Researcher: The target is a bacterial protein annotated as 3-demethylubiquinone-9 3-methyltransferase, possibly just one domain of it. The site spans a helical patch, neighbouring strands and nearby loops, and the binder is a nanobody.

The target sequence is: MVRHRSAGGRRVLTPPEYTDAVSLEIRCDTQKELDHYWNRLLAGGGREVQCGWLIDRYGVRWQVTPHMLYDLARGDDPEAARRAFTAMMSMVKLDVATLEAAARGD

The starting nanobody is: QVQLVESGGGLVQPGGSLRLSCAASRSILNAYTAGWYRQAPGKERESVASHFSLFGTLYADSVKGRFTISRDNAKNTVYLQMNSLKPEDTAVYYCTTFSALYGEGSWGQGTQVTVSS

The two are predicted to dock like this:
């Protein structure tokens, strides 16, 4: 939520600190695509966070997430999803091969 | 970083119930995830119940139907209602949250749950 404030008779627009409820999402089909967006969004002073999240140099939050996680969330195997999401909690940039191995129970 | 403090653990007989609380030092209204993990002696920490903003709520099969995760955003507190407790549920229970607003995700110090006759 953005709040507009006045200060000293002059209107000052202070951008709100972005939260996880206000973020941009990129759903990637391949690790190559995921790596591409990850690197491009960090360029110029972004920082990595966790679970596929990063903050770009302008303070915008991004989720760079592989499509297979959404497939797992909608699928019929909740234990596979739970294993993959547990593995995601230990990652910064998401690694598809690792998430797939976790889902399989490897 | 958010500080998390778990409470509500204790000793309980099989079939009993406990409600765990996890008080957060900052707002959890927009957290990407909030969840409960547990670690039994000599075992790895495992996910018990987690809510993800993108993916919904997931429970471990071993607790499904017996445990319910919930939260009170006004109190910045995450709960785990544990019913029909079994000796296998004995563990230290940890709360975790993650919001990109506060940097890396946080873990509490844990609260012991012991289920024995």
């Amino acid at each position: 939520m953005v709040r507009h404030r006045s200060a000293g008779g002059r209107r000052v627009l202070t951008p709100p600190e972005y939260t996880d409820a206000v973020s941009l999402e990129i759903r990637c089909d391949t690790q190559k695509e995921l790596d591409h967006y990850w690197n491009r969004l960090l360029a110029g002073g972004g920082r990595e966070v966790q679970c596929g999240w990063l903050i770009d140099r302008y303070g915008v939050r991004w989720q760079v997430t592989p499509h297979m996680l959404y497939d797992l969330a909608r699928g019929d195997d909740p234990e596979a999803a739970r294993r993959a999401f547990t593995a995601m909690m230990s990652m910064v940039k998401l690694d598809v091969a690792t998430l797939e191995a976790a889902a399989r129970g490897d | 970083q958010v500080q998390l403090v778990e409470s509500g653990g204790g000793l309980v007989q099989p079939g009993g119930s406990l409600r765990l609380s996890c008080a957060a030092s900052r707002s959890i209204l927009n957290a990407y995830t909030a969840g409960w993990y547990r670690q039994a002696p000599g075992k790895e920490r495992e996910s018990v119940a987690s809510h993800f903003s993108l993916f919904g709520t997931l429970y471990a099969d071993s607790v499904k139907g017996r445990f319910t995760i919930s939260r009170d955003n006004a109190k910045n507190t995450v709960y785990l209602q544990m019913n029909s407790l079994k000796p296998e549920d004995t563990a230290v229970y940890y709360c975790t949250t993650f919001s990109a607003l506060y940097g890396e995700g946080s873990w509490g110090q844990g609260t012991q749950v012991t289920v024995s006759s």

Modeller: All structures and outcomes here are computed, not measured. Numbering runs sequentially along each chain, without an antibody scheme. At the start, the nanobody's CDR2 meets the target's helices around Tyr70, Phe85 and Met88, while CDR1 and CDR3 reach the strands around Trp53. Each mutant is built on and compared with the incumbent, the best nanobody so far.

Researcher: With tyrosine 59 to histidine, phenylalanine 98 to threonine and alanine 100 to arginine, does the mutant still hold the target as well?

Modeller: No, it is predicted to hold far less well. Originally, Phe98 lies against the target's Val49, Gln50, Cys51 and Trp53, Ala100 touches Trp53, and Tyr59 is peripheral. The mutant has no reliable placement, so its contacts are unknown and no single substitution can be blamed.

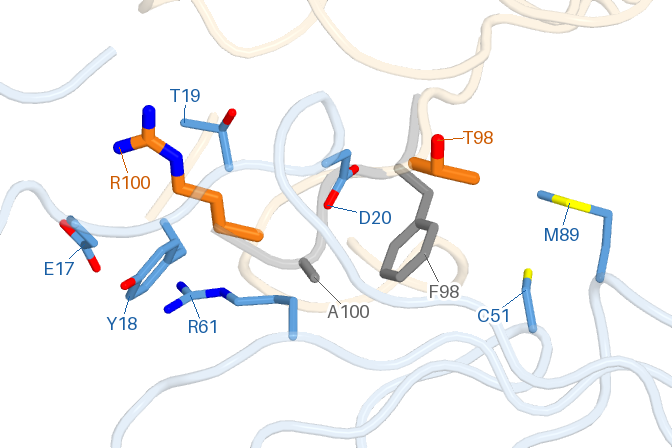
Alanine 100 to arginine and phenylalanine 98 to threonine are overlaid on the earlier pose, with old side chains gray, new ones orange and target residues, including Asp20 and Cys51, blue. Here and below, any dashes link polar atoms that lie close in one sampled model; the text goes by what most predictions agree on, which may be fewer bonds.

Researcher: Evaluate alanine 100 to proline, leucine 101 to phenylalanine and glycine 105 to leucine together.

Modeller: Predicted affinity increases, making this the incumbent. Pro100 keeps the target's Trp53, adds Arg61 and moves its backbone hydrogen bond from Asp20 to Arg61. Phe101 trades the target's Glu17 for Ala21 and Arg61, and Leu105 reaches Met89. Proline may stiffen CDR3 while the larger side chains bury more surface, but the credit belongs to the set.

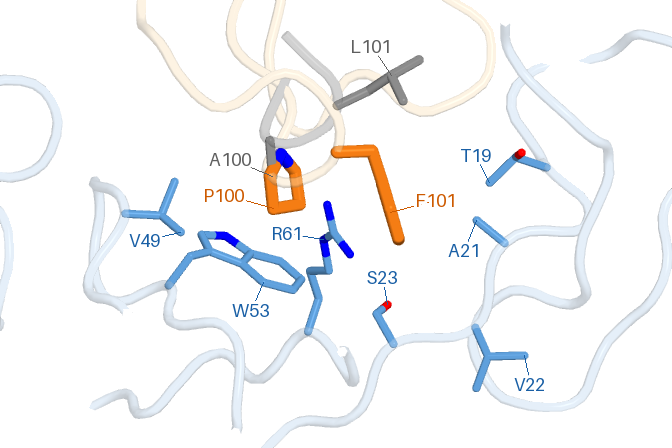
Alanine 100 to proline and leucine 101 to phenylalanine appear with the target's Ala21, Trp53 and Arg61.

Researcher: How does phenylalanine 101 to isoleucine change binding?

Modeller: It erodes predicted binding. The side chain leaves the target's Ala21 and Arg61 for Thr19 and Asp20, and the nanobody's Pro100 loses its hydrogen bond to Arg61. Isoleucine branches close to the backbone, which may sit awkwardly in this loop.

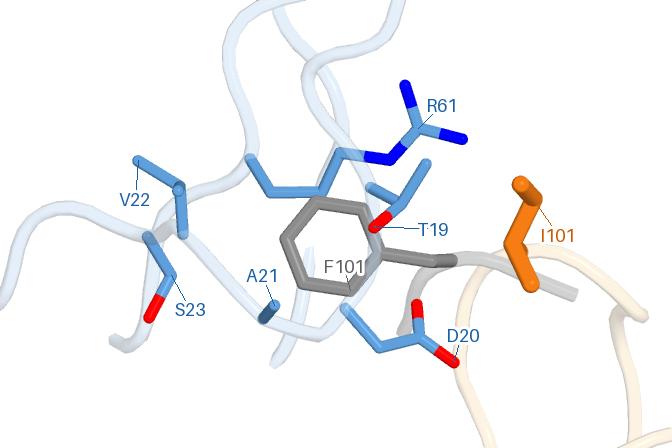
Phenylalanine 101 to isoleucine is shown near the target's Thr19, Asp20, Ala21 and Arg61.

Researcher: Does the phenylalanine 98 to glutamine mutant hold on as well as the incumbent?

Modeller: No, its predicted grip is much weaker. Glutamine abandons the target's Val49, Gln50, Cys51 and Trp53 and hydrogen bonds to the backbone of Met89, and the nanobody shifts. A flexible amide seems a poor replacement for a flat, nonpolar ring on these strands.

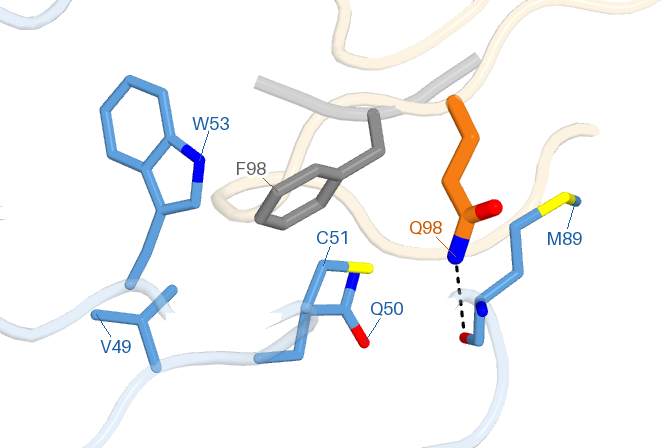
Phenylalanine 98 to glutamine is drawn with the target's Val49, Trp53 and Met89.

Researcher: Evaluate phenylalanine 55 to leucine, phenylalanine 98 to leucine and proline 100 to tyrosine.

Modeller: Predicted affinity falls steeply. In the incumbent, Phe55 rests among the target's Leu69, Tyr70, Ala73 and Phe85, while Phe98 and Pro100 both touch Trp53. No dependable pose emerges for the mutant. Disturbing the helical and strand contacts together may be too much, though the effects cannot be separated.

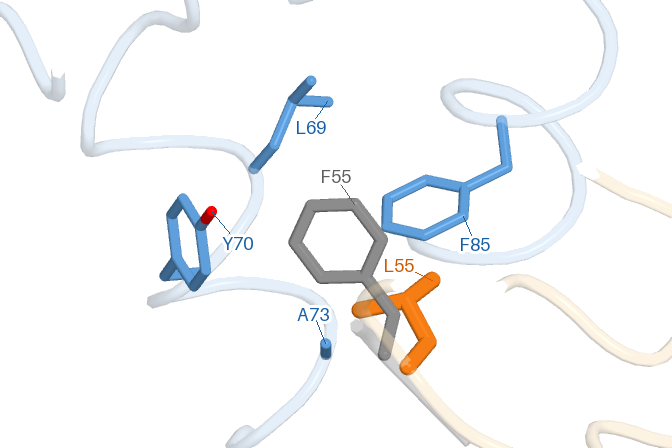
Phenylalanine 55 to leucine is overlaid on the earlier pose beside the target's Leu69, Tyr70, Ala73 and Phe85.

Researcher: What do histidine 51 to arginine, phenylalanine 52 to valine and phenylalanine 55 to leucine do to binding?

Modeller: They weaken it in the prediction. Position 51 makes no lasting contact either way. Val52 loses the ring's contacts with the target's Phe85, Met88 and Met89, and Leu55 keeps Tyr70 and Phe85 but drops Leu69 and Ala73. Together, the smaller side chains probably leave this hydrophobic patch underfilled.

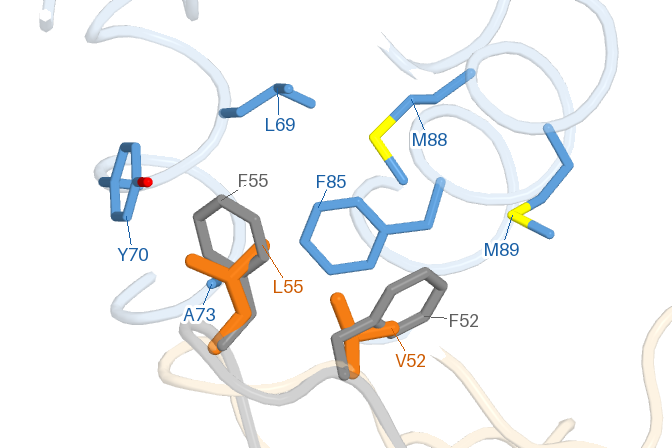
Phenylalanine 52 to valine and phenylalanine 55 to leucine appear with the target's Tyr70, Phe85, Met88 and Met89.

Researcher: Does the nanobody hold on as well with asparagine 30 to aspartate?

Modeller: Yes, about as well by prediction, so the incumbent stays. Asn30 has no consistent partner in the incumbent, and aspartate only grazes the target's Arg5. Opposite charges meeting so loosely probably contribute little.

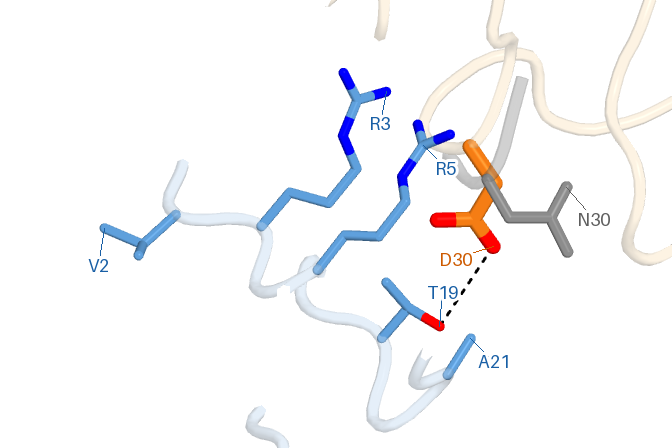
Asparagine 30 to aspartate is shown near the target's Arg3, Arg5 and Ala21.

Researcher: Evaluate the effect of phenylalanine 52 to isoleucine.

Modeller: Predicted affinity decreases. Isoleucine retains the target's Phe85 but loses Met88 and Met89. Methionines nestle well against aromatic faces, and as with valine, a shorter branched side chain apparently cannot span the patch.

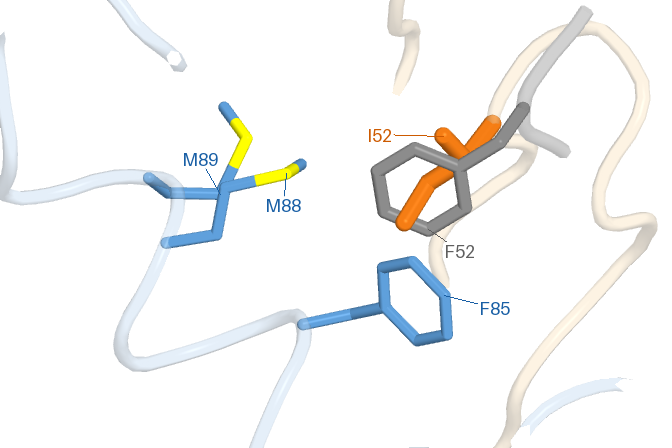
Phenylalanine 52 to isoleucine is drawn with the target's Phe85, Met88 and Met89.

Researcher: Explain briefly how proline 100 to glutamine changes binding.

Modeller: It leaves predicted binding about as is, and proline stays. Glutamine preserves the contacts with the target's Trp53 and Arg61 and adds a hydrogen bond to Ser23. Meanwhile the nanobody's Leu105 loses the target's Gln50 and Met89, so gains and losses may cancel. Proline's rigidity appears dispensable.

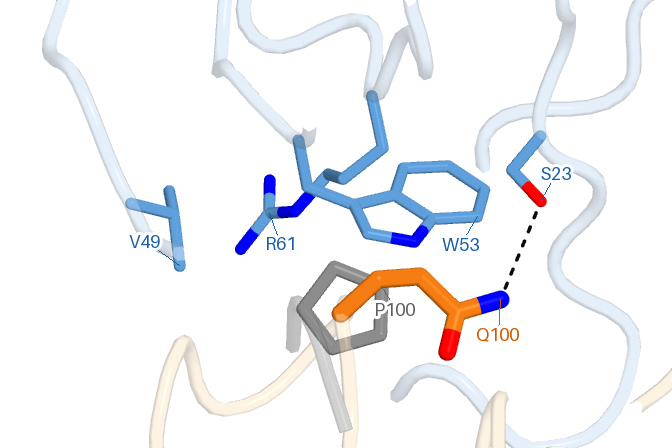
Proline 100 to glutamine appears beside the target's Ser23, Trp53 and Arg61.

Researcher: Does the phenylalanine 101 to glutamate mutant keep its hold?

Modeller: Yes, the predicted hold is similar, and the incumbent stands. Glutamate loses the target's Ala21 and only brushes Arg61, so a ring is not essential here. The nanobody's Pro100 loses its hydrogen bond, just as with isoleucine, so that loss alone cannot explain why isoleucine fares worse.

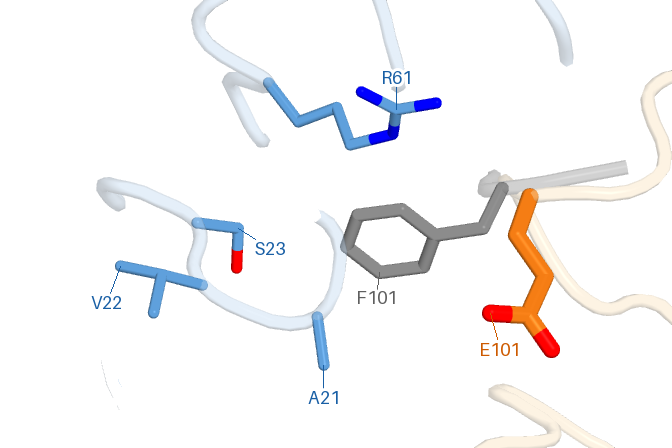
Phenylalanine 101 to glutamate is shown with the target's Ala21 and Arg61.

Researcher: Evaluate tyrosine 32 to phenylalanine.

Modeller: Predicted affinity rises, and this mutant becomes the incumbent. Removing the hydroxyl costs a hydrogen bond to the target's Gln63, but the ring keeps Trp53, Gln63 and Met88 and adds Cys51. Burying a hydroxyl means stripping away its water, and in this largely nonpolar spot the bond may not repay that cost.

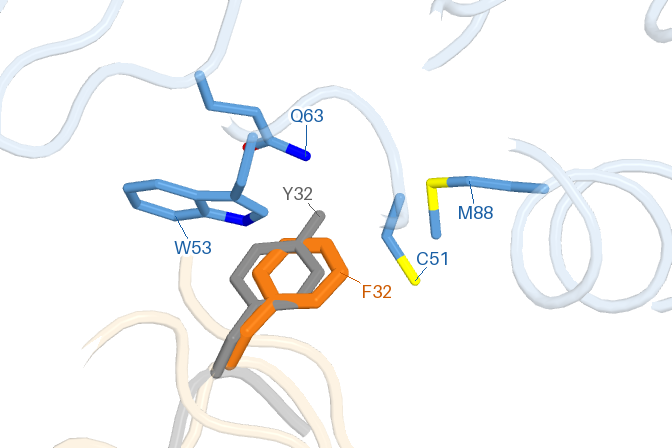
Tyrosine 32 to phenylalanine is drawn among the target's Cys51, Trp53, Gln63 and Met88.

Researcher: How do tyrosine 59 to glutamine, proline 100 to tyrosine and phenylalanine 101 to glutamate affect binding?

Modeller: They sharply erode predicted binding. Position 59 remains marginal. Tyr100 keeps the target's Trp53 and the backbone bond to Arg61, but otherwise exchanges Arg61 for Ser23. Glu101 gives up the ring's contacts along Ala21 to Ser23 and hydrogen bonds to Thr19 and Arg61. Glutamate alone is tolerated in the earlier incumbent, so suspicion falls on the other substitutions or the combination.

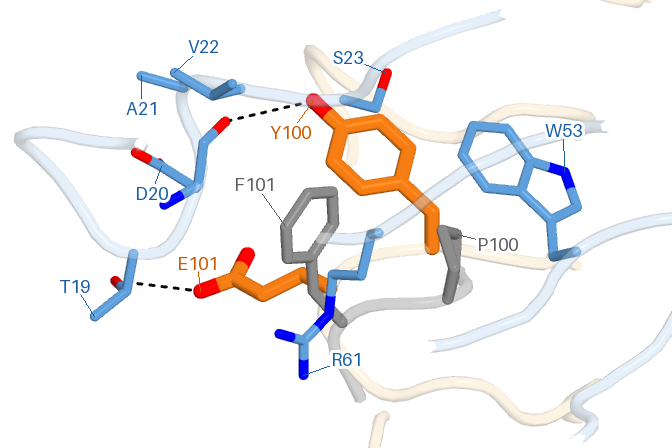
Proline 100 to tyrosine and phenylalanine 101 to glutamate appear with the target's Thr19, Ser23, Trp53 and Arg61.

Researcher: With leucine 58 to phenylalanine, does the nanobody hold on as well?

Modeller: Yes, and even better in the prediction, so it takes over as incumbent. Leucine touches the target's Ala81 and Phe85, and the ring keeps both while reaching Ala73 and Arg82. The small alanines probably leave room that a broader side chain fills.

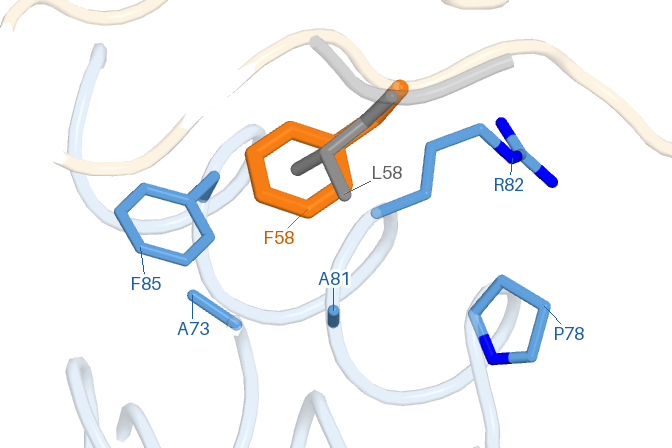
Leucine 58 to phenylalanine is shown against the target's Ala73, Ala81, Arg82 and Phe85.

Researcher: Evaluate phenylalanine 98 to arginine.

Modeller: Predicted affinity drops heavily. The ring's spread from the target's Val49 to Trp53 is replaced by a hydrogen bond to Gln50. The nanobody shifts, and its framework residues Ser47 and Ala60 lose the target's Arg82. As with glutamine, a polar bond seems unable to replace this anchor.

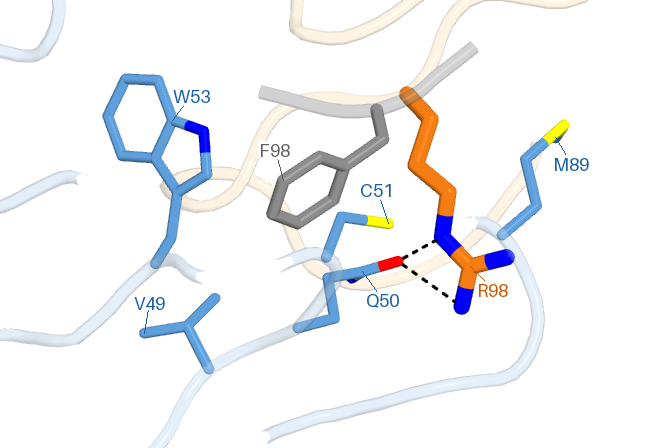
Phenylalanine 98 to arginine is drawn with the target's Val49, Gln50, Cys51 and Trp53.

Researcher: What does phenylalanine 32 to leucine do to binding?

Modeller: It greatly weakens predicted binding. Leucine keeps the target's Cys51 but loses Trp53, Gln63 and Met88. The pose moves, breaking framework hydrogen bonds to the target's Glu79 and Arg82. The ring appears to bridge strands and helix in a way leucine cannot.

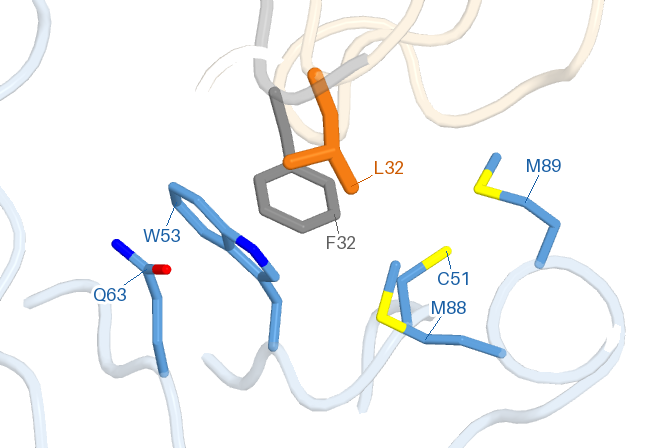
Phenylalanine 32 to leucine appears among the target's Cys51, Trp53, Gln63 and Met88.

Researcher: Does the phenylalanine 101 to tyrosine mutant hold on as well?

Modeller: Yes, about equally by prediction, so phenylalanine stays. Tyrosine keeps the target's Ala21 and Arg61 and hydrogen bonds to the backbone of Val22, but loses Asp20 and Ser23. It looks like an even trade at a fairly tolerant position.

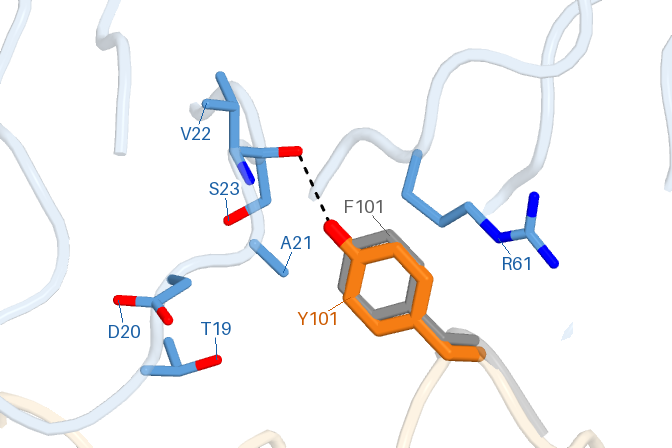
Phenylalanine 101 to tyrosine is shown by the target's Ala21, Val22 and Arg61.

Researcher: Evaluate phenylalanine 55 to isoleucine.

Modeller: Predicted affinity declines. Like leucine, isoleucine touches the target's Tyr70 and Phe85 but misses Leu69 and Ala73. With nothing else substituted, this suggests that the space between the helices needs the ring's reach.

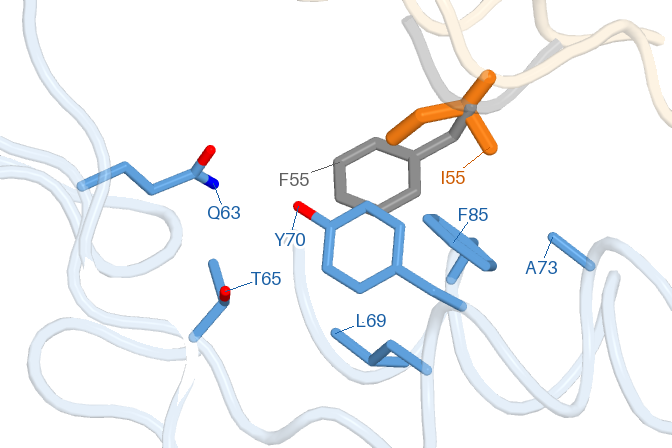
Phenylalanine 55 to isoleucine is drawn with the target's Leu69, Tyr70, Ala73 and Phe85.

Researcher: How does phenylalanine 32 to tryptophan change binding?

Modeller: It erodes predicted binding severely, although tryptophan touches the same target residues, Cys51, Trp53, Gln63 and Met88. Those contacts do not explain the drop. Elsewhere, the nanobody's Ser47 loses its bond to the target's Arg82, and its Pro100 loses side-chain contact with Arg61, so the larger ring may wedge the partners apart.

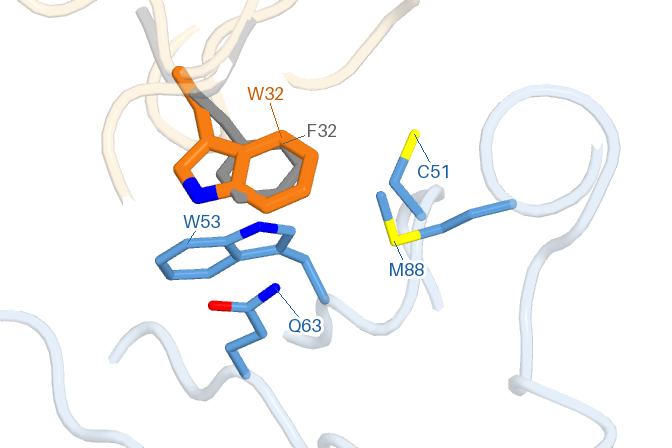
Phenylalanine 32 to tryptophan appears with the target's Cys51, Trp53, Gln63 and Met88.

Researcher: Does the leucine 54 to glycine mutant still hold the target as well?

Modeller: Yes, it is predicted to hold better and becomes the incumbent. Leucine only skims the target's Glu25, glycine only skims Arg3 and Tyr70, and the nanobody's Leu105 loses its backbone bond to the target's Gln50. Contacts do not account for the gain, though glycine may let the CDR2 turn relax.

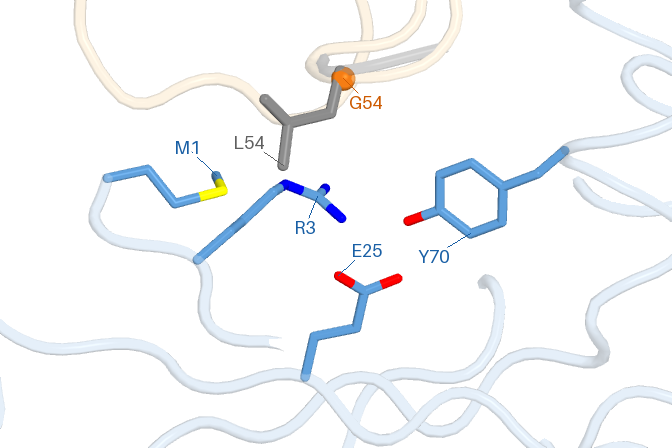
Leucine 54 to glycine is shown near the target's Arg3, Glu25 and Tyr70.

Researcher: Which design is best overall?

Modeller: That last incumbent, which carries Phe32, Gly54, Phe58, Pro100, Phe101 and Leu105. It is predicted to bind far better than the start, with a confidently modelled interface.

Its sequence is: QVQLVESGGGLVQPGGSLRLSCAASRSILNAFTAGWYRQAPGKERESVASHFSGFGTFYADSVKGRFTISRDNAKNTVYLQMNSLKPEDTAVYYCTTFSPFYGELSWGQGTQVTVSS

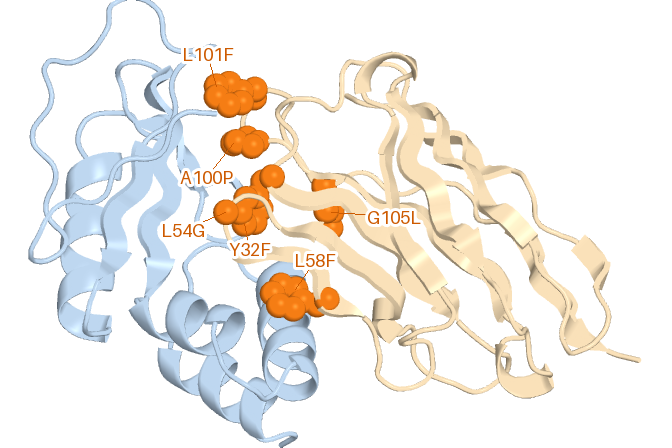
The final complex shows the target in pale blue and the nanobody in pale orange, with side chains that differ from the start as orange spheres.

Researcher: What does this target want from a binder?

Modeller: The predictions favor phenylalanines across a broad, mostly nonpolar surface. The nanobody's Phe52, Phe55 and Phe58 surround the target's Phe85 on the helices, Phe98 covers the strands by Trp53, and Phe32 bridges the two regions. Position 32 is exacting, with tyrosine worse and both leucine and tryptophan far worse.

Around that core, they favor glycine at 54 and accept proline or glutamine at 100, beside the target's Trp53 and Arg61. Position 101 takes phenylalanine, tyrosine or glutamate, but fares worse with isoleucine. They argue against smaller aliphatic side chains at 52 and 55, and above all against giving up the ring at 98 for a polar or charged group, even one that gains a hydrogen bond.